The target is NrdH-redoxin from Clostridium: MVKVYSTPTCPWCVKAKSYLKSQNIEFEDLNVQEDLKAREEMLNLSKQSGVPVINVDGNIVVGFDKPAIDNLLLNK

The starting nanobody, numbered sequentially along its chain: QVQLQESGGGLVQAGGSLRLSCVASGRSIGDHLTVWFRQAPGKERKFVAAIYKEELLYAESVKGRFTISRDNAKNTVHLQMNSLKPEDTAVYYCHSFDWATNRQYWGKGTQVTVSS

Structure prediction before any mutation:
Amino acid sequence: MVKVYSTPTCPWCVKAKSYLKSQNIEFEDLNVQEDLKAREEMLNLSKQSGVPVINVDGNIVVGFDKPAIDNLLLNK
Amino acid sequence: QVQLQESGGGLVQAGGSLRLSCVASGRSIGDHLTVWFRQAPGKERKFVAAIYKEELLYAESVKGRFTISRDNAKNTVHLQMNSLKPEDTAVYYCHSFDWATNRQYWGKGTQVTVSS
């Protein structure tokens, strides 16, 4: 299960979500500006408050770190 | 550009109280996500409390004991810490994140030491 913690206006969040869609990867899009529970989850998991934060089956990627995402999702 | 300065740390006996302040200069942080983090020696940094607009969040370990608040007129966020325990000993960092610009700001930290 992939979760993306994001905001609507975050350019890197848009890039991260577009990349995941291009790779046909399903994900839950969590808006931390509007969803208080998602905000709390992001703060606890990532230990910082910047977006995007991408949770790949419990593995936390801070920012749109494409090499890290590829390693976790594209059978690296 | 925003600069953050924490104050109010110190040495206190268990059961005591401290009030931390994070004063921002440069720009208003009233619409930022402002977060207190803490880091004990040899440990990972941990979330303590956050404020965004009217929304407050607290780590489970501090609920009922700590209160975060904002004074927009002074561009300041406070952390009222009551019923302090030795486990609360850490450097406390003020962090401010502006979601509109994706810029983040950190203070240098203030030491809180709780003796038993």

All structures here, and all gains, losses and ties in binding, were computed rather than measured.

The first candidate changed the binder's lysine 53 to arginine, in CDR2. Against the starting design, which served as the first template, it likely tied on binding. Neither positively charged side chain made steady contact with the target, and Lys53 stayed.

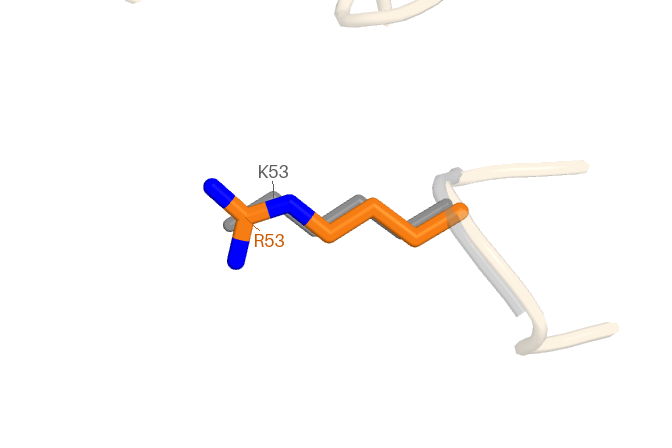
Lysine 53 to arginine, with no target residue close enough to draw; close-ups show old side chains gray, new ones orange and target residues blue. The close-ups each come from a single predicted structure, whose polar contacts are dashed; only those that persist from model to model count as bonds in the text.

With leucine 57 to glutamate in CDR2 and tryptophan 99 to asparagine in CDR3, the binder was predicted to bind far less avidly. Leu57 had packed against the target's helical Leu36, Arg39 and Glu40, and Trp99 against its Thr7, Val32, Gln33 and Arg39. No reliable pose emerged, plausibly because both hydrophobic contacts had been surrendered to polar side chains.

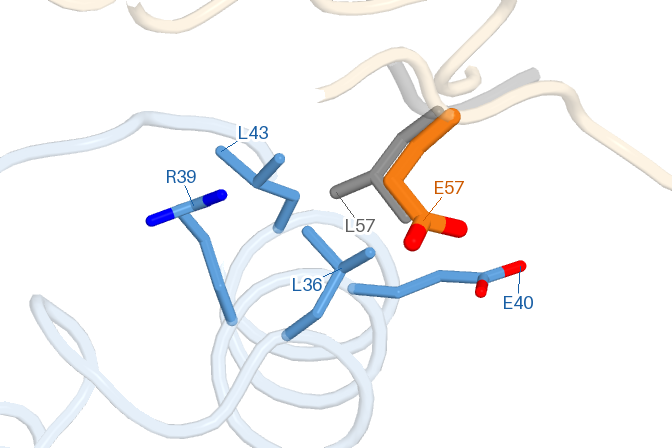
Leucine 57 to glutamate, with the target's Leu36, Arg39, Glu40 and Leu43.

Under tyrosine 52 to leucine and glutamate 55 to proline, both in CDR2, modelled binding was worse. Leu52 only grazed the target's Arg39, where the tyrosine had packed. Pro55 still met the target's Leu36 but could not replace the glutamate's salt bridge to Arg39. Either loss could have mattered.

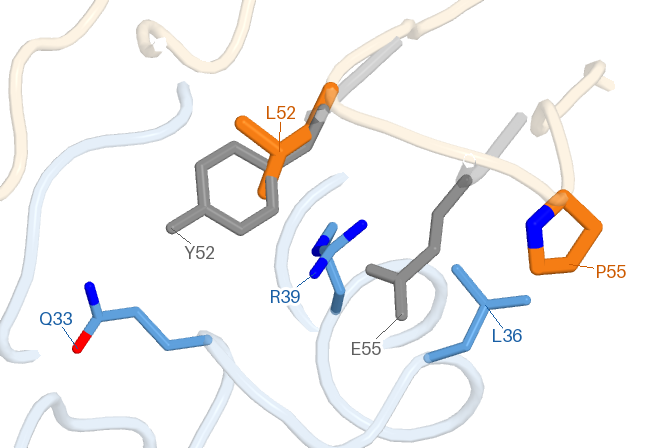
Tyrosine 52 to leucine and glutamate 55 to proline, with the target's Gln33, Leu36 and Arg39.

When the binder took on leucine 56 to isoleucine, its predicted engagement was preserved. This CDR2 leucine had merely brushed the target's Leu36, and isoleucine made no lasting contact, so little seemed at stake. The template stood.

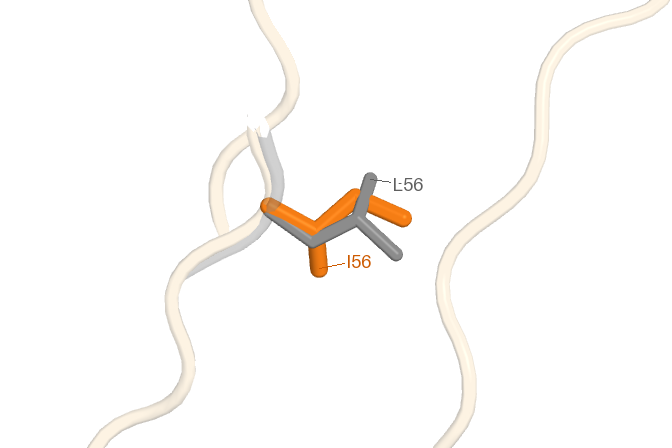
Leucine 56 to isoleucine, with no target residue near enough to show.

Against the template, threonine 34 to methionine in CDR1 together with tryptophan 99 to phenylalanine likely won on binding. Position 34 had no steady target contact before or after. Phe99 kept the packing on the target's Thr7, Val32 and Gln33 while giving up Arg39. The smaller ring may have fitted better, though neither mutation was tested alone. Both entered the template.

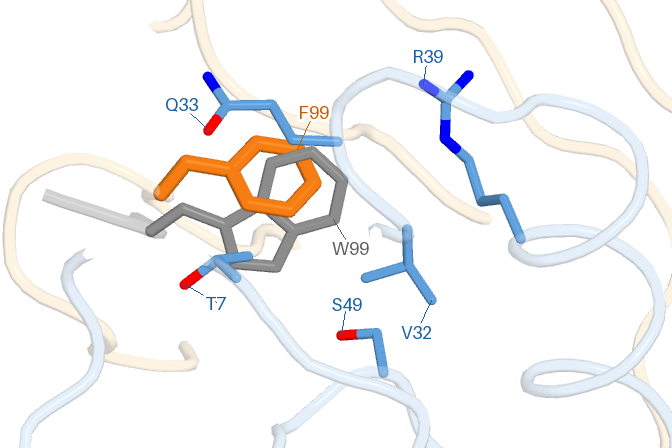
Tryptophan 99 to phenylalanine, with the target's Thr7, Val32, Gln33, Arg39 and Ser49.

With leucine 33 to isoleucine in CDR1 and phenylalanine 99 to tyrosine, the binder was expected to bind less avidly. Ile33 still packed on the target's Arg39, and Tyr99 kept the phenylalanine's partners. Farther away, the binder's Gln104 lost a hydrogen bond to the target's Gln48, but the local contacts did not explain the decline.

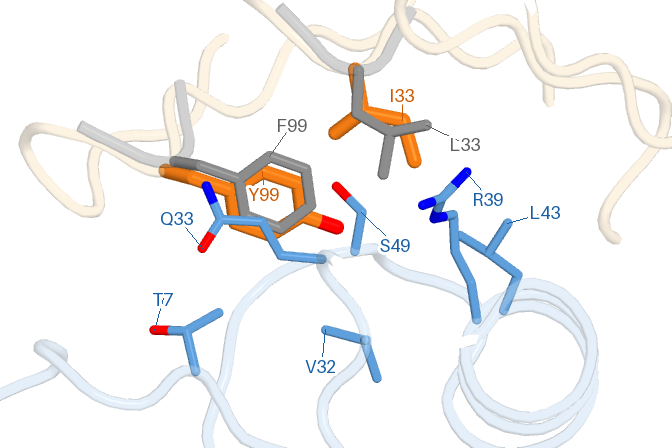
Leucine 33 to isoleucine and phenylalanine 99 to tyrosine, with the target's Thr7, Val32, Gln33 and Arg39.

Under alanine 50 to valine in CDR2 and phenylalanine 99 to glycine, computed binding was far worse. Ala50 had lightly touched the target's Leu43, and the candidate had no dependable pose. Removing the ring that lay against the target's Thr7, Val32 and Gln33 was a plausible cause, although the bulkier valine could have contributed.

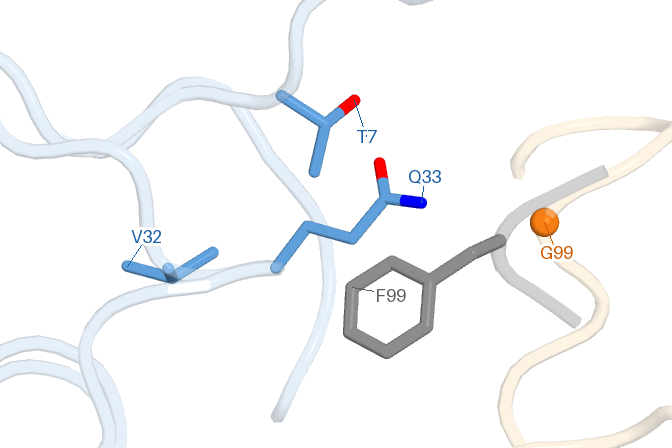
Phenylalanine 99 to glycine, with the target's Thr7, Val32 and Gln33.

Once the binder took on leucine 56 to tyrosine and phenylalanine 99 to leucine, its predicted engagement was severely impaired. Position 56 remained without a steady partner. Leu99 held the target's Gln33 but lost Thr7 and Val32, suggesting that a hydrophobic side chain needed a ring's breadth to span this patch.

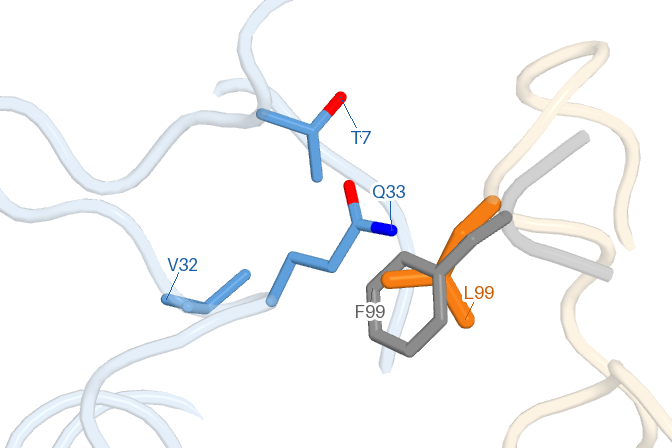
Phenylalanine 99 to leucine, with the target's Thr7, Val32 and Gln33.

Against the template, glutamate 55 to tyrosine with leucine 57 to isoleucine likely lost on binding. Ile57 kept the leucine's contacts, whereas Tyr55 only skimmed the target's Leu36 and Arg39. As with proline, the salt bridge was gone, which pointed to a role for the negative charge.

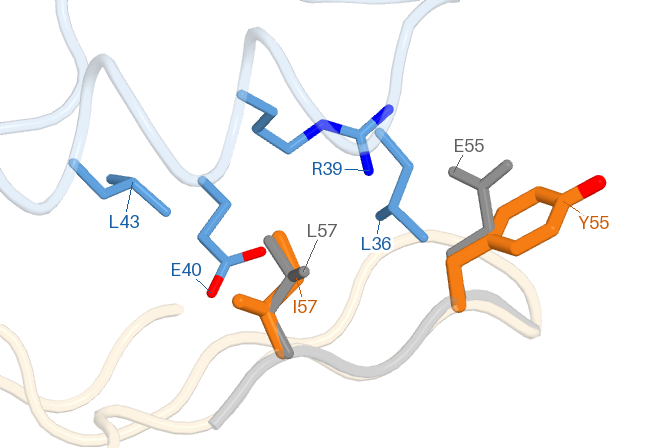
Glutamate 55 to tyrosine and leucine 57 to isoleucine, with the target's Leu36, Arg39, Glu40 and Leu43.

With tyrosine 52 to glutamine and leucine 57 to glycine, the model had the binder binding less avidly. In this template Tyr52 packed on and hydrogen-bonded to the target's Gln33, besides meeting Arg39; glutamine kept only Arg39. Gly57 scarcely reached the target's Glu40, and the binder's Phe99 lost Val32. New contacts from the binder's Phe47 and Tyr58 apparently could not compensate.

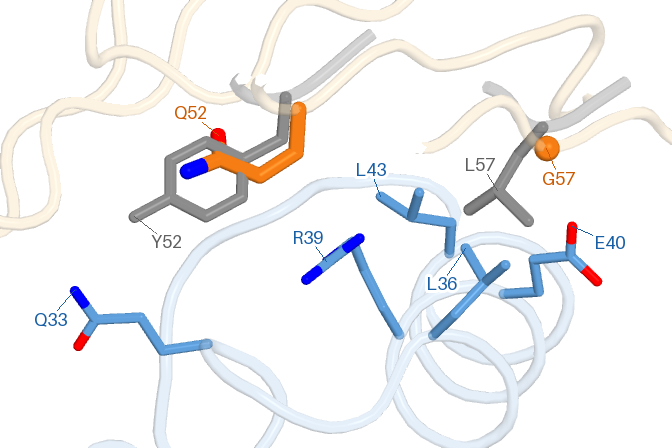
Tyrosine 52 to glutamine and leucine 57 to glycine, with the target's Gln33, Leu36, Arg39 and Glu40.

Under leucine 33 to valine alone, predicted binding was worse. Packing against the target's Arg39 faded to a light touch. Arginine offers a long hydrocarbon stem beneath its charge, and valine was probably too short to lie against it.

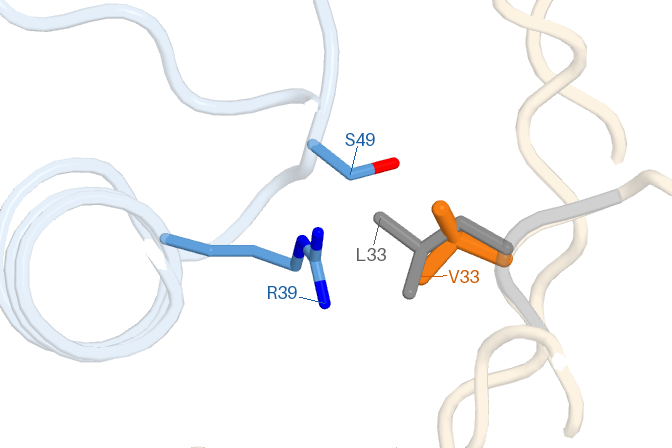
Leucine 33 to valine, with the target's Arg39 and Ser49.

When the binder took on phenylalanine 97 to asparagine in CDR3, its computed engagement was enhanced. The ring had packed on the target's loop residues Ser49 and Gly50; the amide hydrogen-bonded to Ser49's side chain and backbone. The binder's Asn102 moved from the target's Cys10 to a backbone hydrogen bond with Val51, and its Gln104 gained one with Ser49. This network as a whole may have supplied the gain, and Asn97 joined the template.

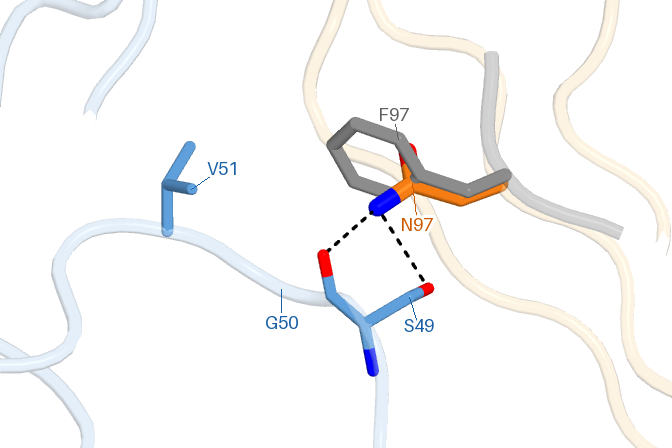
Phenylalanine 97 to asparagine, with the target's Ser49, Gly50 and Val51.

Against this template, tyrosine 52 to phenylalanine with phenylalanine 99 to aspartate likely lost heavily on binding. Phe52, lacking the hydroxyl, kept the target's Arg39 but lost Gln33. Asp99 made only glancing contacts in a shifted pose. The binder's His95 gained contacts, but its Asn97 and Asn102 lost their hydrogen bonds to the target loop.

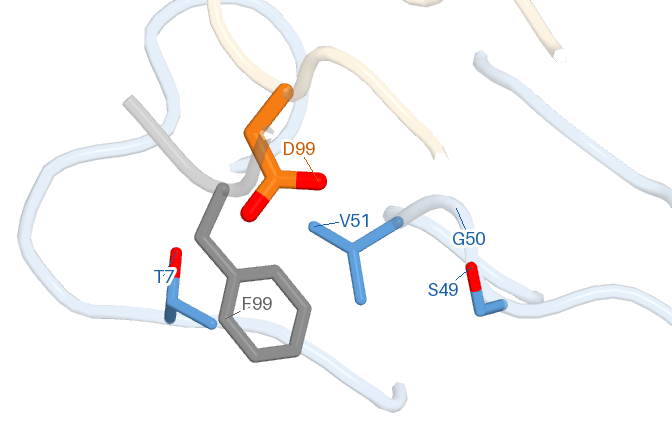
Phenylalanine 99 to aspartate, with the old binder laid onto the new pose beside the target's Thr7, Ser49, Gly50 and Val51.

With histidine 95 to asparagine in CDR3 and asparagine 97 back to phenylalanine, the binder was predicted to bind more avidly. Asn95 kept the hydrogen bond to the target's Ser49. Phe97 traded hydrogen bonds for packing across Ser49, Gly50 and Val51, and the binder's Asn102 returned to the target's Cys10. Since Phe97 had been the less favored choice beside His95, the smaller Asn95 may have let the ring settle better. This pair became the template.

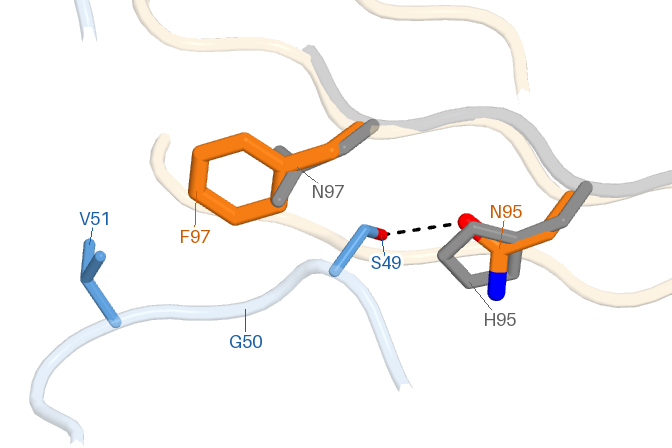
Histidine 95 to asparagine and asparagine 97 to phenylalanine, with the target's Ser49, Gly50 and Val51.

Under asparagine 95 to threonine and glutamine 104 to threonine, also in CDR3, modelled binding was worse. Thr95 still hydrogen-bonded to the target's Ser49. Gln104 had bonded to the target's Gln48 and Ser49, whereas Thr104 just brushed Ser49 and Gly50, presumably for want of reach.

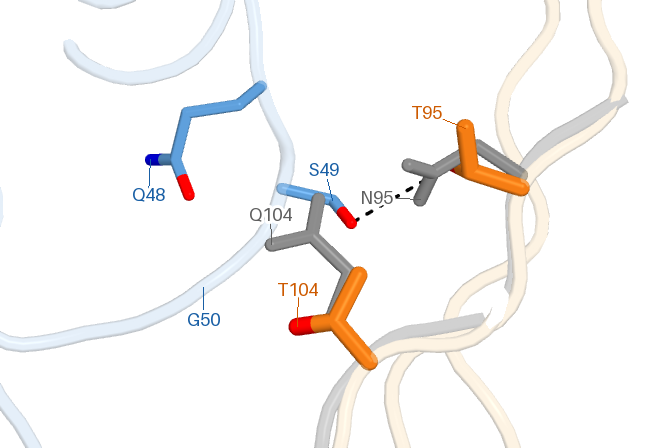
Asparagine 95 and glutamine 104 each to threonine, with the target's Gln48, Ser49 and Gly50.

After the binder took on asparagine 95 to histidine and phenylalanine 97 to leucine, its expected engagement was greatly impaired. His95 retained the bond to the target's Ser49, but Leu97 packed on Ser49 alone, leaving Gly50 and Val51. Thinner packing may have compounded the return to histidine.

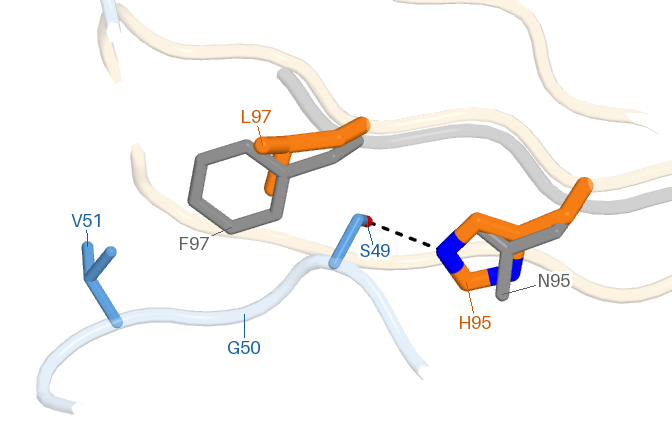
Asparagine 95 to histidine and phenylalanine 97 to leucine, with the target's Ser49, Gly50 and Val51.

Against the template, phenylalanine 99 to arginine likely lost by a wide margin on binding. Arg99 hydrogen-bonded to and packed on the target's Gln33 but abandoned Thr7 and Val32, and the binder's Tyr52 and Glu55 also lost packing. As a lone mutation, it gave the clearest sign that this site preferred an uncharged ring.

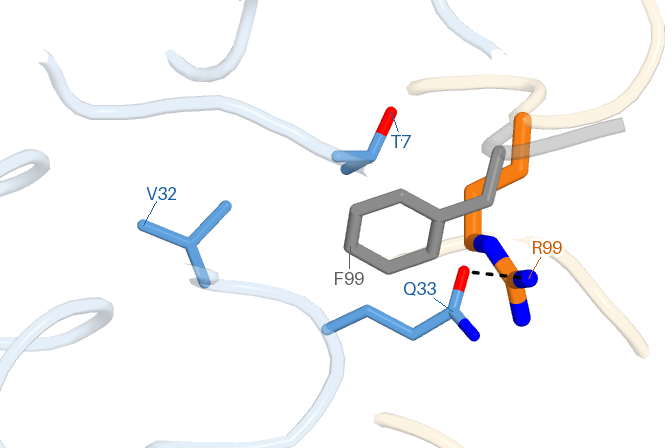
Phenylalanine 99 to arginine, with the target's Thr7, Val32 and Gln33.

With asparagine 95 and phenylalanine 97 both changed to histidine, the binder was computed to bind far less avidly. Both histidines hydrogen-bonded to the target's Ser49, but position 97 lost Val51, and the binder's Gln104 exchanged its bonds to Gln48 and the Ser49 backbone for one to Gly50. Bonding to Ser49 was apparently insufficient when the surrounding contacts suffered.

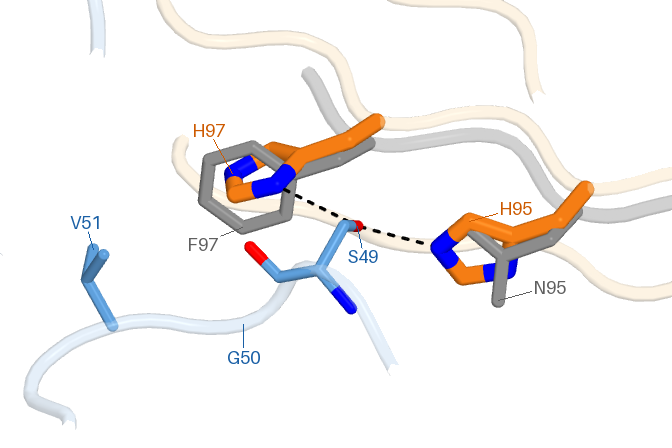
Asparagine 95 and phenylalanine 97 each to histidine, with the target's Ser49, Gly50 and Val51.

Under alanine 50 to serine, predicted binding was essentially unaffected. Both small side chains sat at the fringe of the target's Leu43, and the hydroxyl found no target partner. Ala50 stayed.

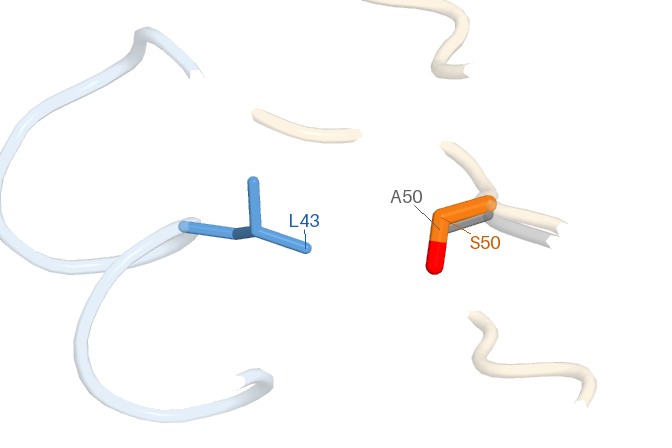
Alanine 50 to serine, with the target's Leu43.

The best design carried threonine 34 to methionine, histidine 95 to asparagine and tryptophan 99 to phenylalanine, and was predicted to bind far better than the start: QVQLQESGGGLVQAGGSLRLSCVASGRSIGDHLMVWFRQAPGKERKFVAAIYKEELLYAESVKGRFTISRDNAKNTVHLQMNSLKPEDTAVYYCNSFDFATNRQYWGKGTQVTVSS

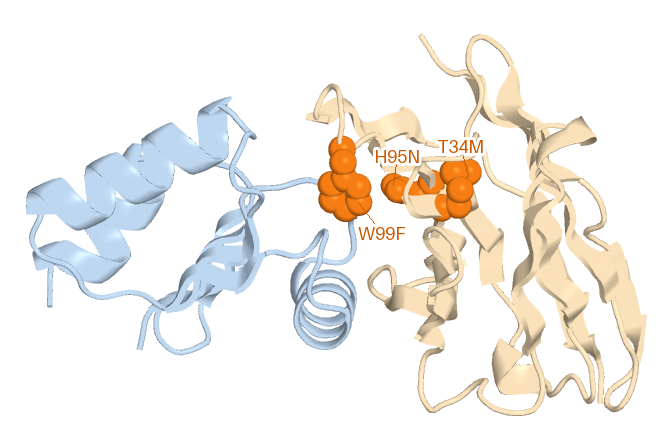
The final complex, with the target pale blue, the binder pale orange and side chains that differ from the start as orange spheres.

The predictions favored phenylalanine at binder position 99, spanning the target's Thr7, Val32 and Gln33. Along the target's loop from Gln48 to Val51, they favored a compact Asn95, a broad Phe97 beside it and a long, hydrogen-bonding Gln104. Around the target's Arg39, they favored Leu33 and Leu57 for packing, Tyr52 for also reaching Gln33, and Glu55 for the salt bridge. The binder's framework residues Phe37, Glu44, Arg45 and Phe47 held the target's stretch from Leu43 to Gln48, but were never varied.

Conservative mutations at binder positions 50, 53 and 56 made little predicted difference. The models argued against small, aliphatic or charged side chains at 99, leucine or histidine at 97 beside His95, shortening 33, 57 or 104, and removing the charge at 55, though much of that evidence came from paired mutations.